The target was 3-deoxy-D-manno-octulosonate 8-phosphate phosphatase KdsC from Saccharospirillaceae, an enzyme of the pathway that supplies the sugar Kdo for bacterial lipopolysaccharide.

Target sequence: MTSSDNATGARDALNLRLKAIKLVVFDVDGVLTDGRLYYSAQGEALKVFNVKDGVGIKLLHDCQVQVAIMTAKDSPMVAQRMADLGIKHYFAGVKDKRFQLDALATQEALAPAQLCFVGDDMVDLPAMSLAGVGICPADAYSLVRQAADLVTPMDGGQGVARFVCDLILMAQGKYDHAYAQSMTPQFEKNRTGTPQ

The site was mostly helical. It combined a largely nonpolar patch around Leu16, Ala20 and Ala113, exposed backbone at Met128 to Ala131 and Gln146 to Ala148, and the charged side chains of Arg17, Arg98, Asp102 and Asp149. The starting design, a 91-residue minibinder, met this surface with its third and fourth helices and the loop between them.

Starting binder sequence: SDDDSDDSDEEKKEILKEAKKTAKKLLKEAKKKDKSKIKEIKKQYKKAEKLLKKGKLLEGLNIMNRIATPYGDNKELRNQIKDLQAIVLVQ

A model of the two together, with the target as the first chain:
Amino acid sequence: MTSSDNATGARDALNLRLKAIKLVVFDVDGVLTDGRLYYSAQGEALKVFNVKDGVGIKLLHDCQVQVAIMTAKDSPMVAQRMADLGIKHYFAGVKDKRFQLDALATQEALAPAQLCFVGDDMVDLPAMSLAGVGICPADAYSLVRQAADLVTPMDGGQGVARFVCDLILMAQGKYDHAYAQSMTPQFEKNRTGTPQ
Amino acid sequence: SDDDSDDSDEEKKEILKEAKKTAKKLLKEAKKKDKSKIKEIKKQYKKAEKLLKKGKLLEGLNIMNRIATPYGDNKELRNQIKDLQAIVLVQ
């Protein structure tokens, strides 16, 4: 058995799992953001999101792959960003992400194997293990990187969610079609079809 | 006609065979690591095995995934379960 055969088999297996994904779950801090906290005397004052991730999320929705957010914090800034993105499945104040992931799968009539979980910290490991695909950014903690099915080439906040979206769309054969439609004026007109 | 239908039946048999082997490995690992939980794990294993024998592959595999510990567990066993789940879902 050669290292080339092992790499090809592992890529084929991961690609097959990505084909099965119907819903992607992102953590916020350290995934959609770079993990920095911007504090004032009144507490956390800002969050910095990457605009590229928003486009990826919209494209996933257009291709019938839902997006959910699970975060331990309860932040009005995150709630506003998720509303702006049309994300229906926003879970703030989550104490047990594996339990919440399993509950979400049941609610959506999906198996947990049809969910992808993207996290960066030890608290994310149980959810990443349950999901069909567990992904983390390059700057995730060492044990999280060791356990992940895929480590992204970029750090948190640097387009991680866009990369994951593209990966799923490519595996599902939807990438070229999704991006061709995004280049037309009809793309903006279809925004009103965002699911509740 | 579609040759994939005959291959699909053989794939289901192979999936069942591999799932049964993986389930036995999970039970052996549980017996070695945590005797206090052996009774519950055996109960879940029997439930998964019954579902697999009935052809409810995805339900049985989902139980197997939950039996595997989420941290410090044998990553190879989890990957085998996830690969089988993907085969069932895509086929």

All structures were predicted by computation, and all outcomes were calculated from the modelled interface rather than measured. Each step was compared with the parent sequence, meaning the best design up to that point.

## Step 1: position 69

Versus the parent sequence, p.Thr69Ser was predicted to bind better, and the change was carried forward. Thr69, in the binder's third helix, had only grazed target Ser129. Serine kept the hydroxyl, lacked the methyl group and made no consistent target contact in this model, while binder Arg66 lost a backbone hydrogen bond to target Arg98. The contacts did not explain the gain.

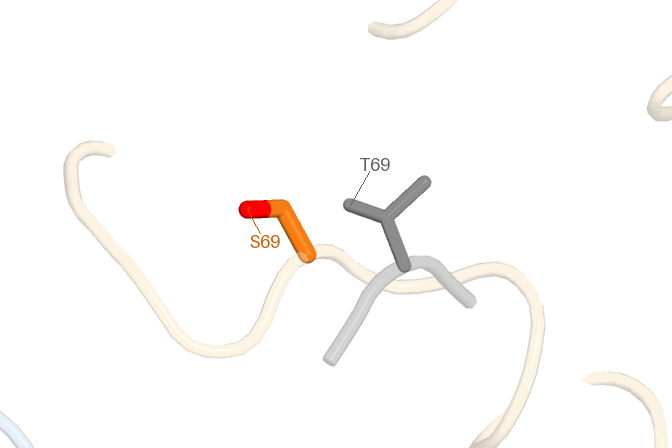
The p.Thr69Ser change, with the old side chain gray and the new one orange; target residues, blue in the close-ups, were too distant to be drawn here. Dashes in these pictures mark polar contacts in a single prediction; a bond that most other predictions lack is treated as absent in the text.

## Step 2: positions 66, 71, 75 and 89

The p.Arg66Glu + p.Tyr71Val + p.Lys75Gly + p.Leu89Lys variant was expected to bind far less strongly and was dropped. In the parent sequence, binder Arg66 formed a salt bridge with target Asp102, and the binder's loop residue Tyr71 rested against target Met122 and Leu125. On the binder's fourth helix, Lys75 hydrogen-bonded to the backbone of target Gln146 and Ala148, and Leu89 lay against target Ala20, Ala113 and Gln114.

The variant could not be placed reliably on the target. Charge reversal, a lost aromatic ring, a glycine within a helix and a charge in a nonpolar patch were all plausible causes, but none was isolated.

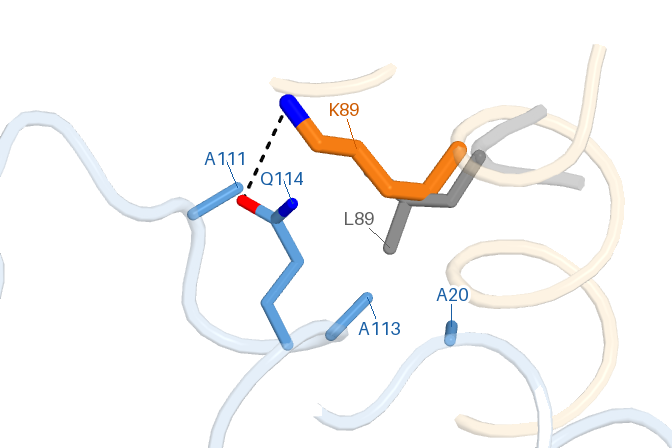
The p.Leu89Lys change, shown with target Ala20, Ala111, Ala113 and Gln114.

## Step 3: position 79

For the p.Asn79Leu variant, the predicted strength of binding grew, and it became the parent sequence. Asn79, in the binder's fourth helix, had hydrogen-bonded to target Arg17. Leucine gave up that bond and leaned on target Asp149, while binder Arg78 and Lys82 both gained close contact with target Ser129. A snugger fit along this part of the helix may have outweighed the lost bond.

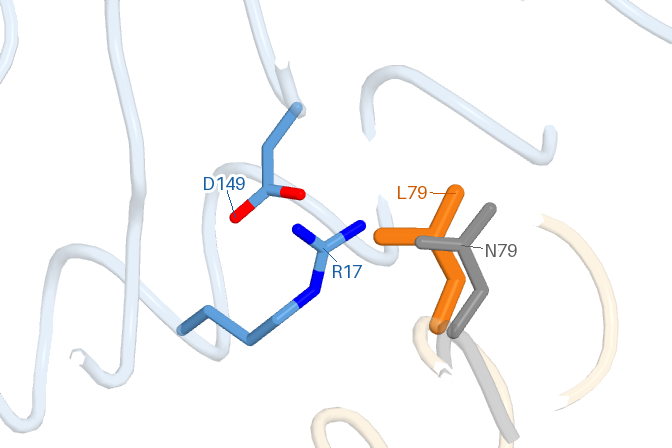
The p.Asn79Leu change, shown with target Arg17 and Asp149.

## Step 4: position 82

For p.Lys82Gln, computed binding to the target was far lower, and lysine was retained. From the binder's fourth helix, Lys82 had donated hydrogen bonds to the backbone of target Met128, Ser129 and Ala131 and formed a salt bridge with target Asp149. The variant yielded no dependable bound arrangement. Glutamine, shorter and neutral, probably could not replace an ammonium group held among several backbone carbonyls.

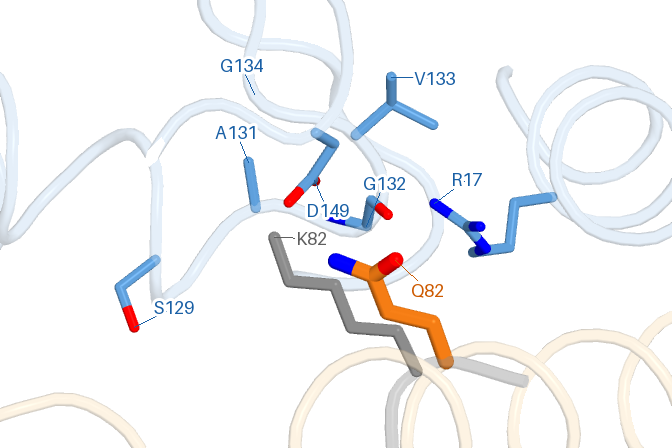
The p.Lys82Gln variant laid onto the parent's pose, with target Arg17, Ser129, Ala131, Gly132, Val133, Gly134 and Asp149.

## Step 5: position 79

Set against the parent sequence, the p.Leu79Glu variant bound far more weakly in the prediction and was discarded. Binder Leu79 had rested on target Asp149, whereas glutamate made only marginal contact with target Arg17. Contacts also shifted further away: binder Asn65 moved its hydrogen bond from the backbone of target Ser129 to that of Leu130, and binder Pro70 left target Leu125. A carboxylate near target Asp149 may have been repelled, with no salt bridge to Arg17 in compensation.

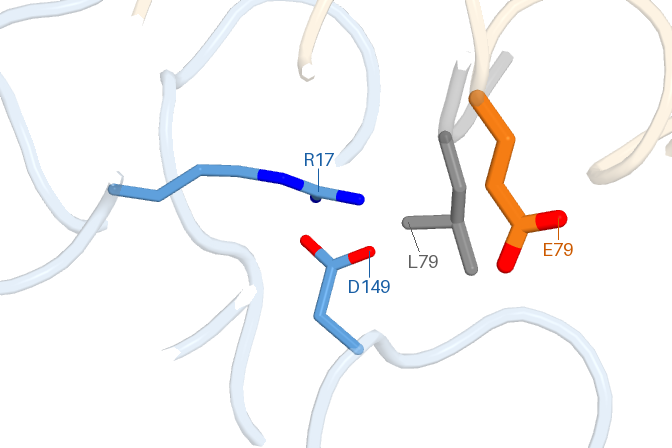
The p.Leu79Glu change, shown with target Arg17 and Asp149.

## Step 6: position 72

Versus the parent sequence, p.Gly72Ile was predicted to bind better, and it was adopted. Gly72, in the loop between the binder's third and fourth helices, had skimmed target Gln146 and Ala147. Isoleucine made light contact with target Leu125, Ser129 and Ala147.

Nearby, binder Ser69 and the backbone of Arg66 gained hydrogen bonds to target Arg98, and the nonpolar side chain may have helped seat the loop to allow them. Binder Asn65 and Pro70 shifted as they had in step 5, so those shifts alone were unlikely to explain either result.

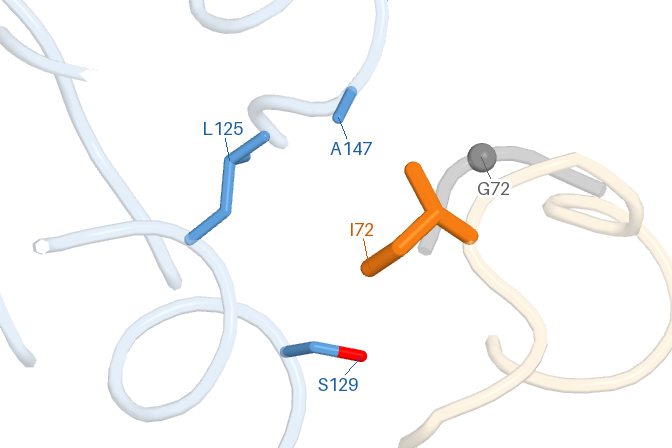
The p.Gly72Ile change, with the old binder laid onto the new pose and target Leu125, Ser129 and Ala147 drawn.

## Step 7: positions 58, 66, 75 and 89

The p.Leu58Val + p.Arg66His + p.Lys75Val + p.Leu89Arg variant was expected to bind far less strongly, so the parent sequence stood. Leu58, in the binder's third helix, had only brushed target Ala111, but the other three residues had been well engaged. The variant's position on the target was uncertain.

Histidine at 66, short and mostly neutral, was unlikely to keep the salt bridge to target Asp102. Valine at 75 had no side-chain donor for the target backbone, and arginine at 89 brought charge to the patch at target Ala20 and Ala113. Their contributions could not be separated.

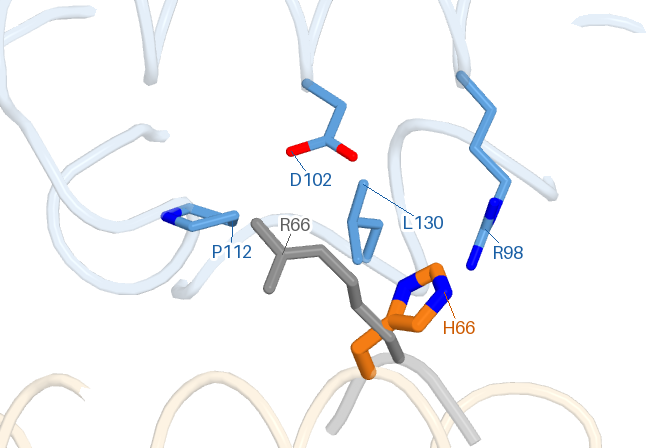
The p.Arg66His change, with the variant laid onto the parent's pose and target Arg98, Asp102, Pro112 and Leu130 drawn.

## Step 8: positions 66, 75, 79 and 90

For the p.Arg66Gln + p.Lys75Asn + p.Leu79Asp + p.Val90Phe variant, the predicted strength of binding shrank sharply, and none of the changes was kept. No trustworthy complex emerged. The binder lost the positive charges that had faced target Asp102 and the backbone of Gln146 and Ala148, and it gained an acid near target Asp149. Val90, at the end of the binder's fourth helix, had fitted against target Leu16, Lys19 and Ala20, where phenylalanine may have been too large. Any of these could have contributed.

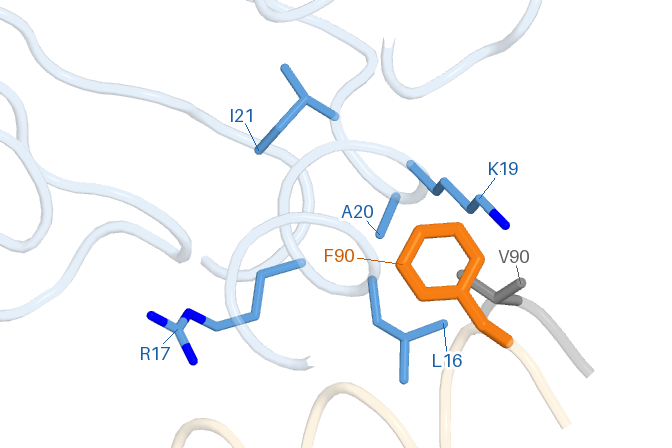
The p.Val90Phe change, with the variant laid onto the parent's pose and target Leu16, Arg17, Lys19, Ala20 and Ile21 drawn.

## Step 9: position 45

For p.Tyr45Met, computed binding to the target was about steady, and the parent sequence was left as it was. The position lay in the binder's second helix, and neither tyrosine nor methionine made lasting contact with the target, consistent with the neutral result.

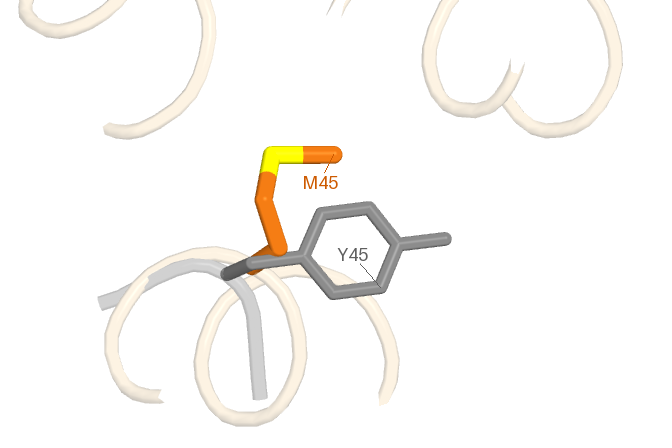
The p.Tyr45Met change, with no target residue near enough to be drawn.

## Step 10: position 89

Set against the parent sequence, the p.Leu89Val variant bound far more weakly in the model and was rejected. Binder Leu89 had spanned target Ala20, Ala113 and Gln114, but valine reached only Gln114. A new contact between binder Ile87 and target Leu16 did not make up the difference. Nonpolar character alone appeared insufficient, probably because the two small alanines could be reached only by a longer side chain.

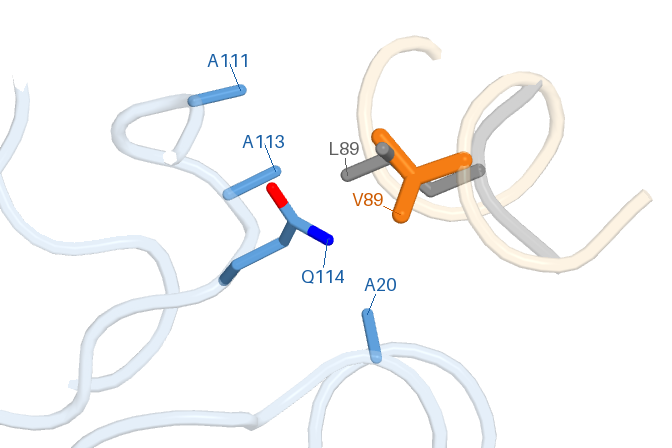
The p.Leu89Val change, shown with target Ala20, Ala111, Ala113 and Gln114.

## Step 11: position 78

Versus the parent sequence, p.Arg78Lys was predicted to bind far worse, and arginine stayed. Arg78, in the binder's fourth helix, had made only glancing contact with target Ser129 and Ala147. Lysine kept the charge and hydrogen-bonded to Ser129, while binder Arg66 and Pro70 gained contacts with target Pro112 and Arg98, respectively. These contacts did not account for the loss, showing that added interactions need not improve a prediction.

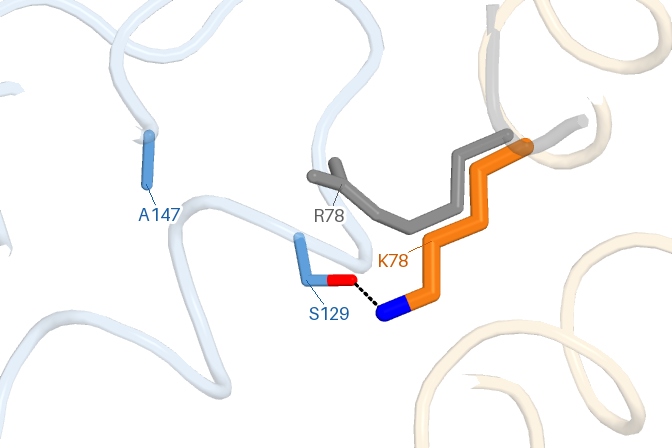
The p.Arg78Lys change, shown with target Ser129 and Ala147.

## Step 12: position 82

The p.Lys82Arg variant was expected to bind far less strongly and was set aside. Like lysine, arginine bonded to the backbone of target Met128, Ser129 and Ala131 and paired with target Asp149. It also pressed against target Ser129 and the like-charged Arg17, and binder Ser69 lost its hydrogen bonds to target Arg98 and Ser129 and its contact with Leu130.

Binder Lys82 had itself lain near target Arg17 in the starting design, so repulsion was probably not the whole cause. The bulkier guanidinium group may have disturbed the seating of the binder's third helix.

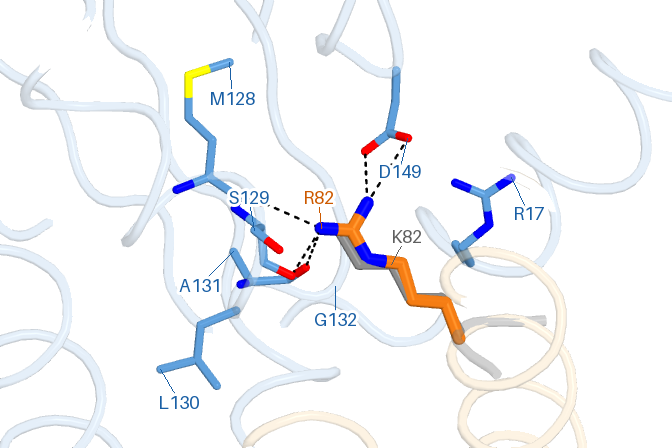
The p.Lys82Arg change, shown with target Arg17, Met128, Ser129, Leu130, Ala131, Gly132 and Asp149.

## Step 13: position 79

For the p.Leu79Val variant, the predicted strength of binding fell steeply, and the parent sequence was kept. Binder Leu79 had by now been only lightly in contact with target Arg17 and Asp149, yet the variant had no well-defined placement. Such slight contacts did not explain so large an effect. Valine's branching next to the backbone may have suited the helix poorly.

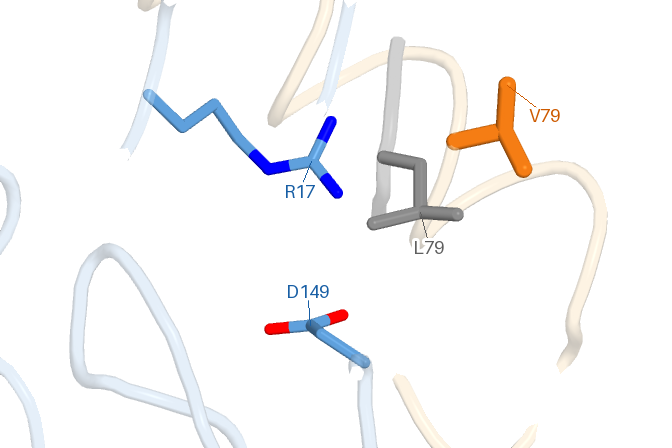
The p.Leu79Val variant laid onto the parent's pose, with target Arg17 and Asp149.

## Step 14: position 89

For p.Leu89His, computed binding to the target was far lower, and leucine was retained. The prediction gave no reliable complex in which to trace the new contacts. A flat, polar imidazole probably could not reproduce leucine's fit against target Ala20, Ala113 and Gln114. Together with the valine result, this suggested a need for both reach and aliphatic character.

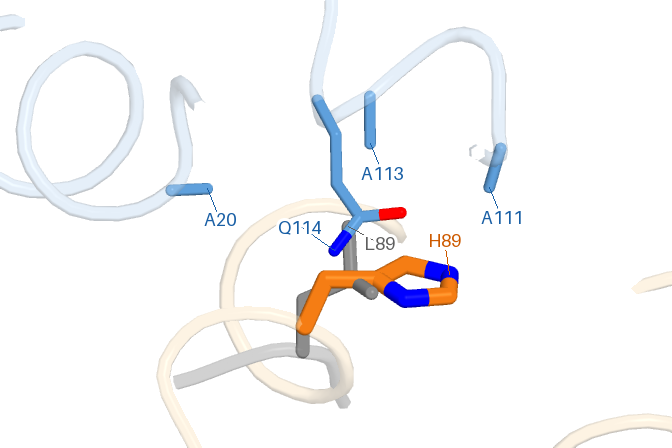
The p.Leu89His change, shown with target Ala20, Ala111, Ala113 and Gln114.

## Step 15: positions 7, 11, 45 and 79

Set against the parent sequence, the p.Asp7Leu + p.Glu11Asp + p.Tyr45Met + p.Leu79Asn variant bound more tightly in the prediction, and all four changes were kept. Binder positions 7, 11 and 45, in the opening loop, first helix and second helix, had no persistent target contact before or after. Binder Asn79 replaced leucine's faint contacts with a restored hydrogen bond to target Arg17. Binder Lys82 moved against Arg17 and lost its salt bridge to target Asp149.

No single change could be credited. Leucine had outranked asparagine in step 3, and Met45 alone had been neutral, so the gain may have depended on the surrounding sequence or on the distant changes.

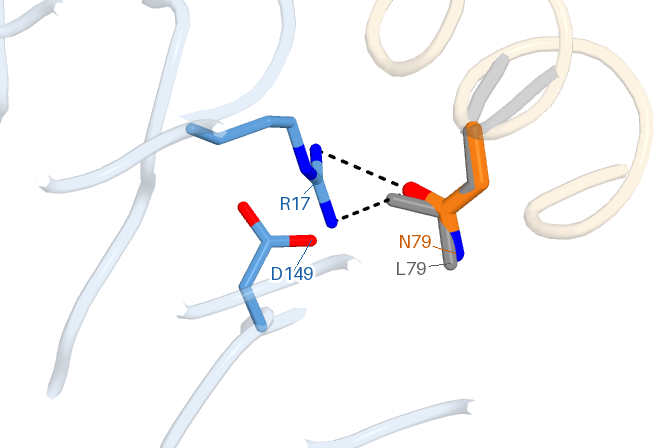
The p.Leu79Asn change, shown with target Arg17 and Asp149.

## The best design

The step 15 variant was the best overall, with a confidently modelled interface and far better predicted binding than the starting design. It differed from the start by p.Asp7Leu + p.Glu11Asp + p.Tyr45Met + p.Thr69Ser + p.Gly72Ile.

Final binder sequence: SDDDSDLSDEDKKEILKEAKKTAKKLLKEAKKKDKSKIKEIKKQMKKAEKLLKKGKLLEGLNIMNRIASPYIDNKELRNQIKDLQAIVLVQ

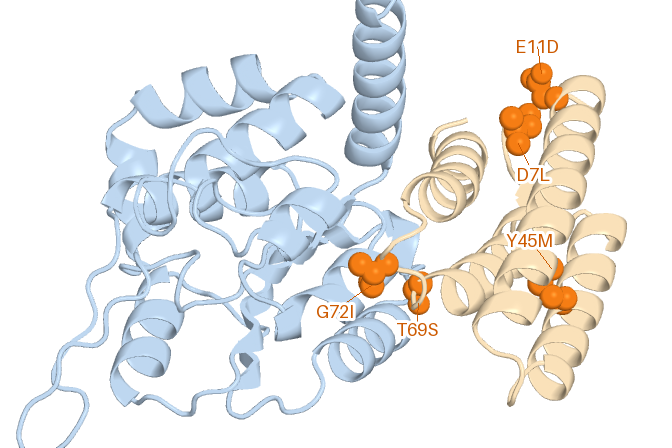
The whole final complex, with the target pale blue, the binder pale orange and the side chains that differ from the start as orange spheres.

## What the predictions favored

The predictions favored a fourth helix carrying lysine at 82, hydrogen-bonded to the backbone of target Ser129 and Ala131, and leucine at 89, reaching target Ala20 and Ala113. Arginine was preferred to lysine at binder position 78, for reasons the contacts left open. Binder Ala86 and Val90 covered the patch around target Leu16, Asp83 paired with target Arg17, Arg66 paired with target Asp102, and Lys75 bonded to the target backbone, although none of these five was tested alone.

Predicted binding improved with serine at binder position 69, which finally lay against target Arg98, Ser129 and Leu130, and with isoleucine at 72, beside target Leu125. Binder position 79 accepted leucine or asparagine but not glutamate or valine. The predictions also disfavored glutamine or arginine at 82 and a shorter or polar side chain at 89. At these two positions, size and shape appeared to matter alongside chemistry, since even conservative replacements carried a large predicted cost.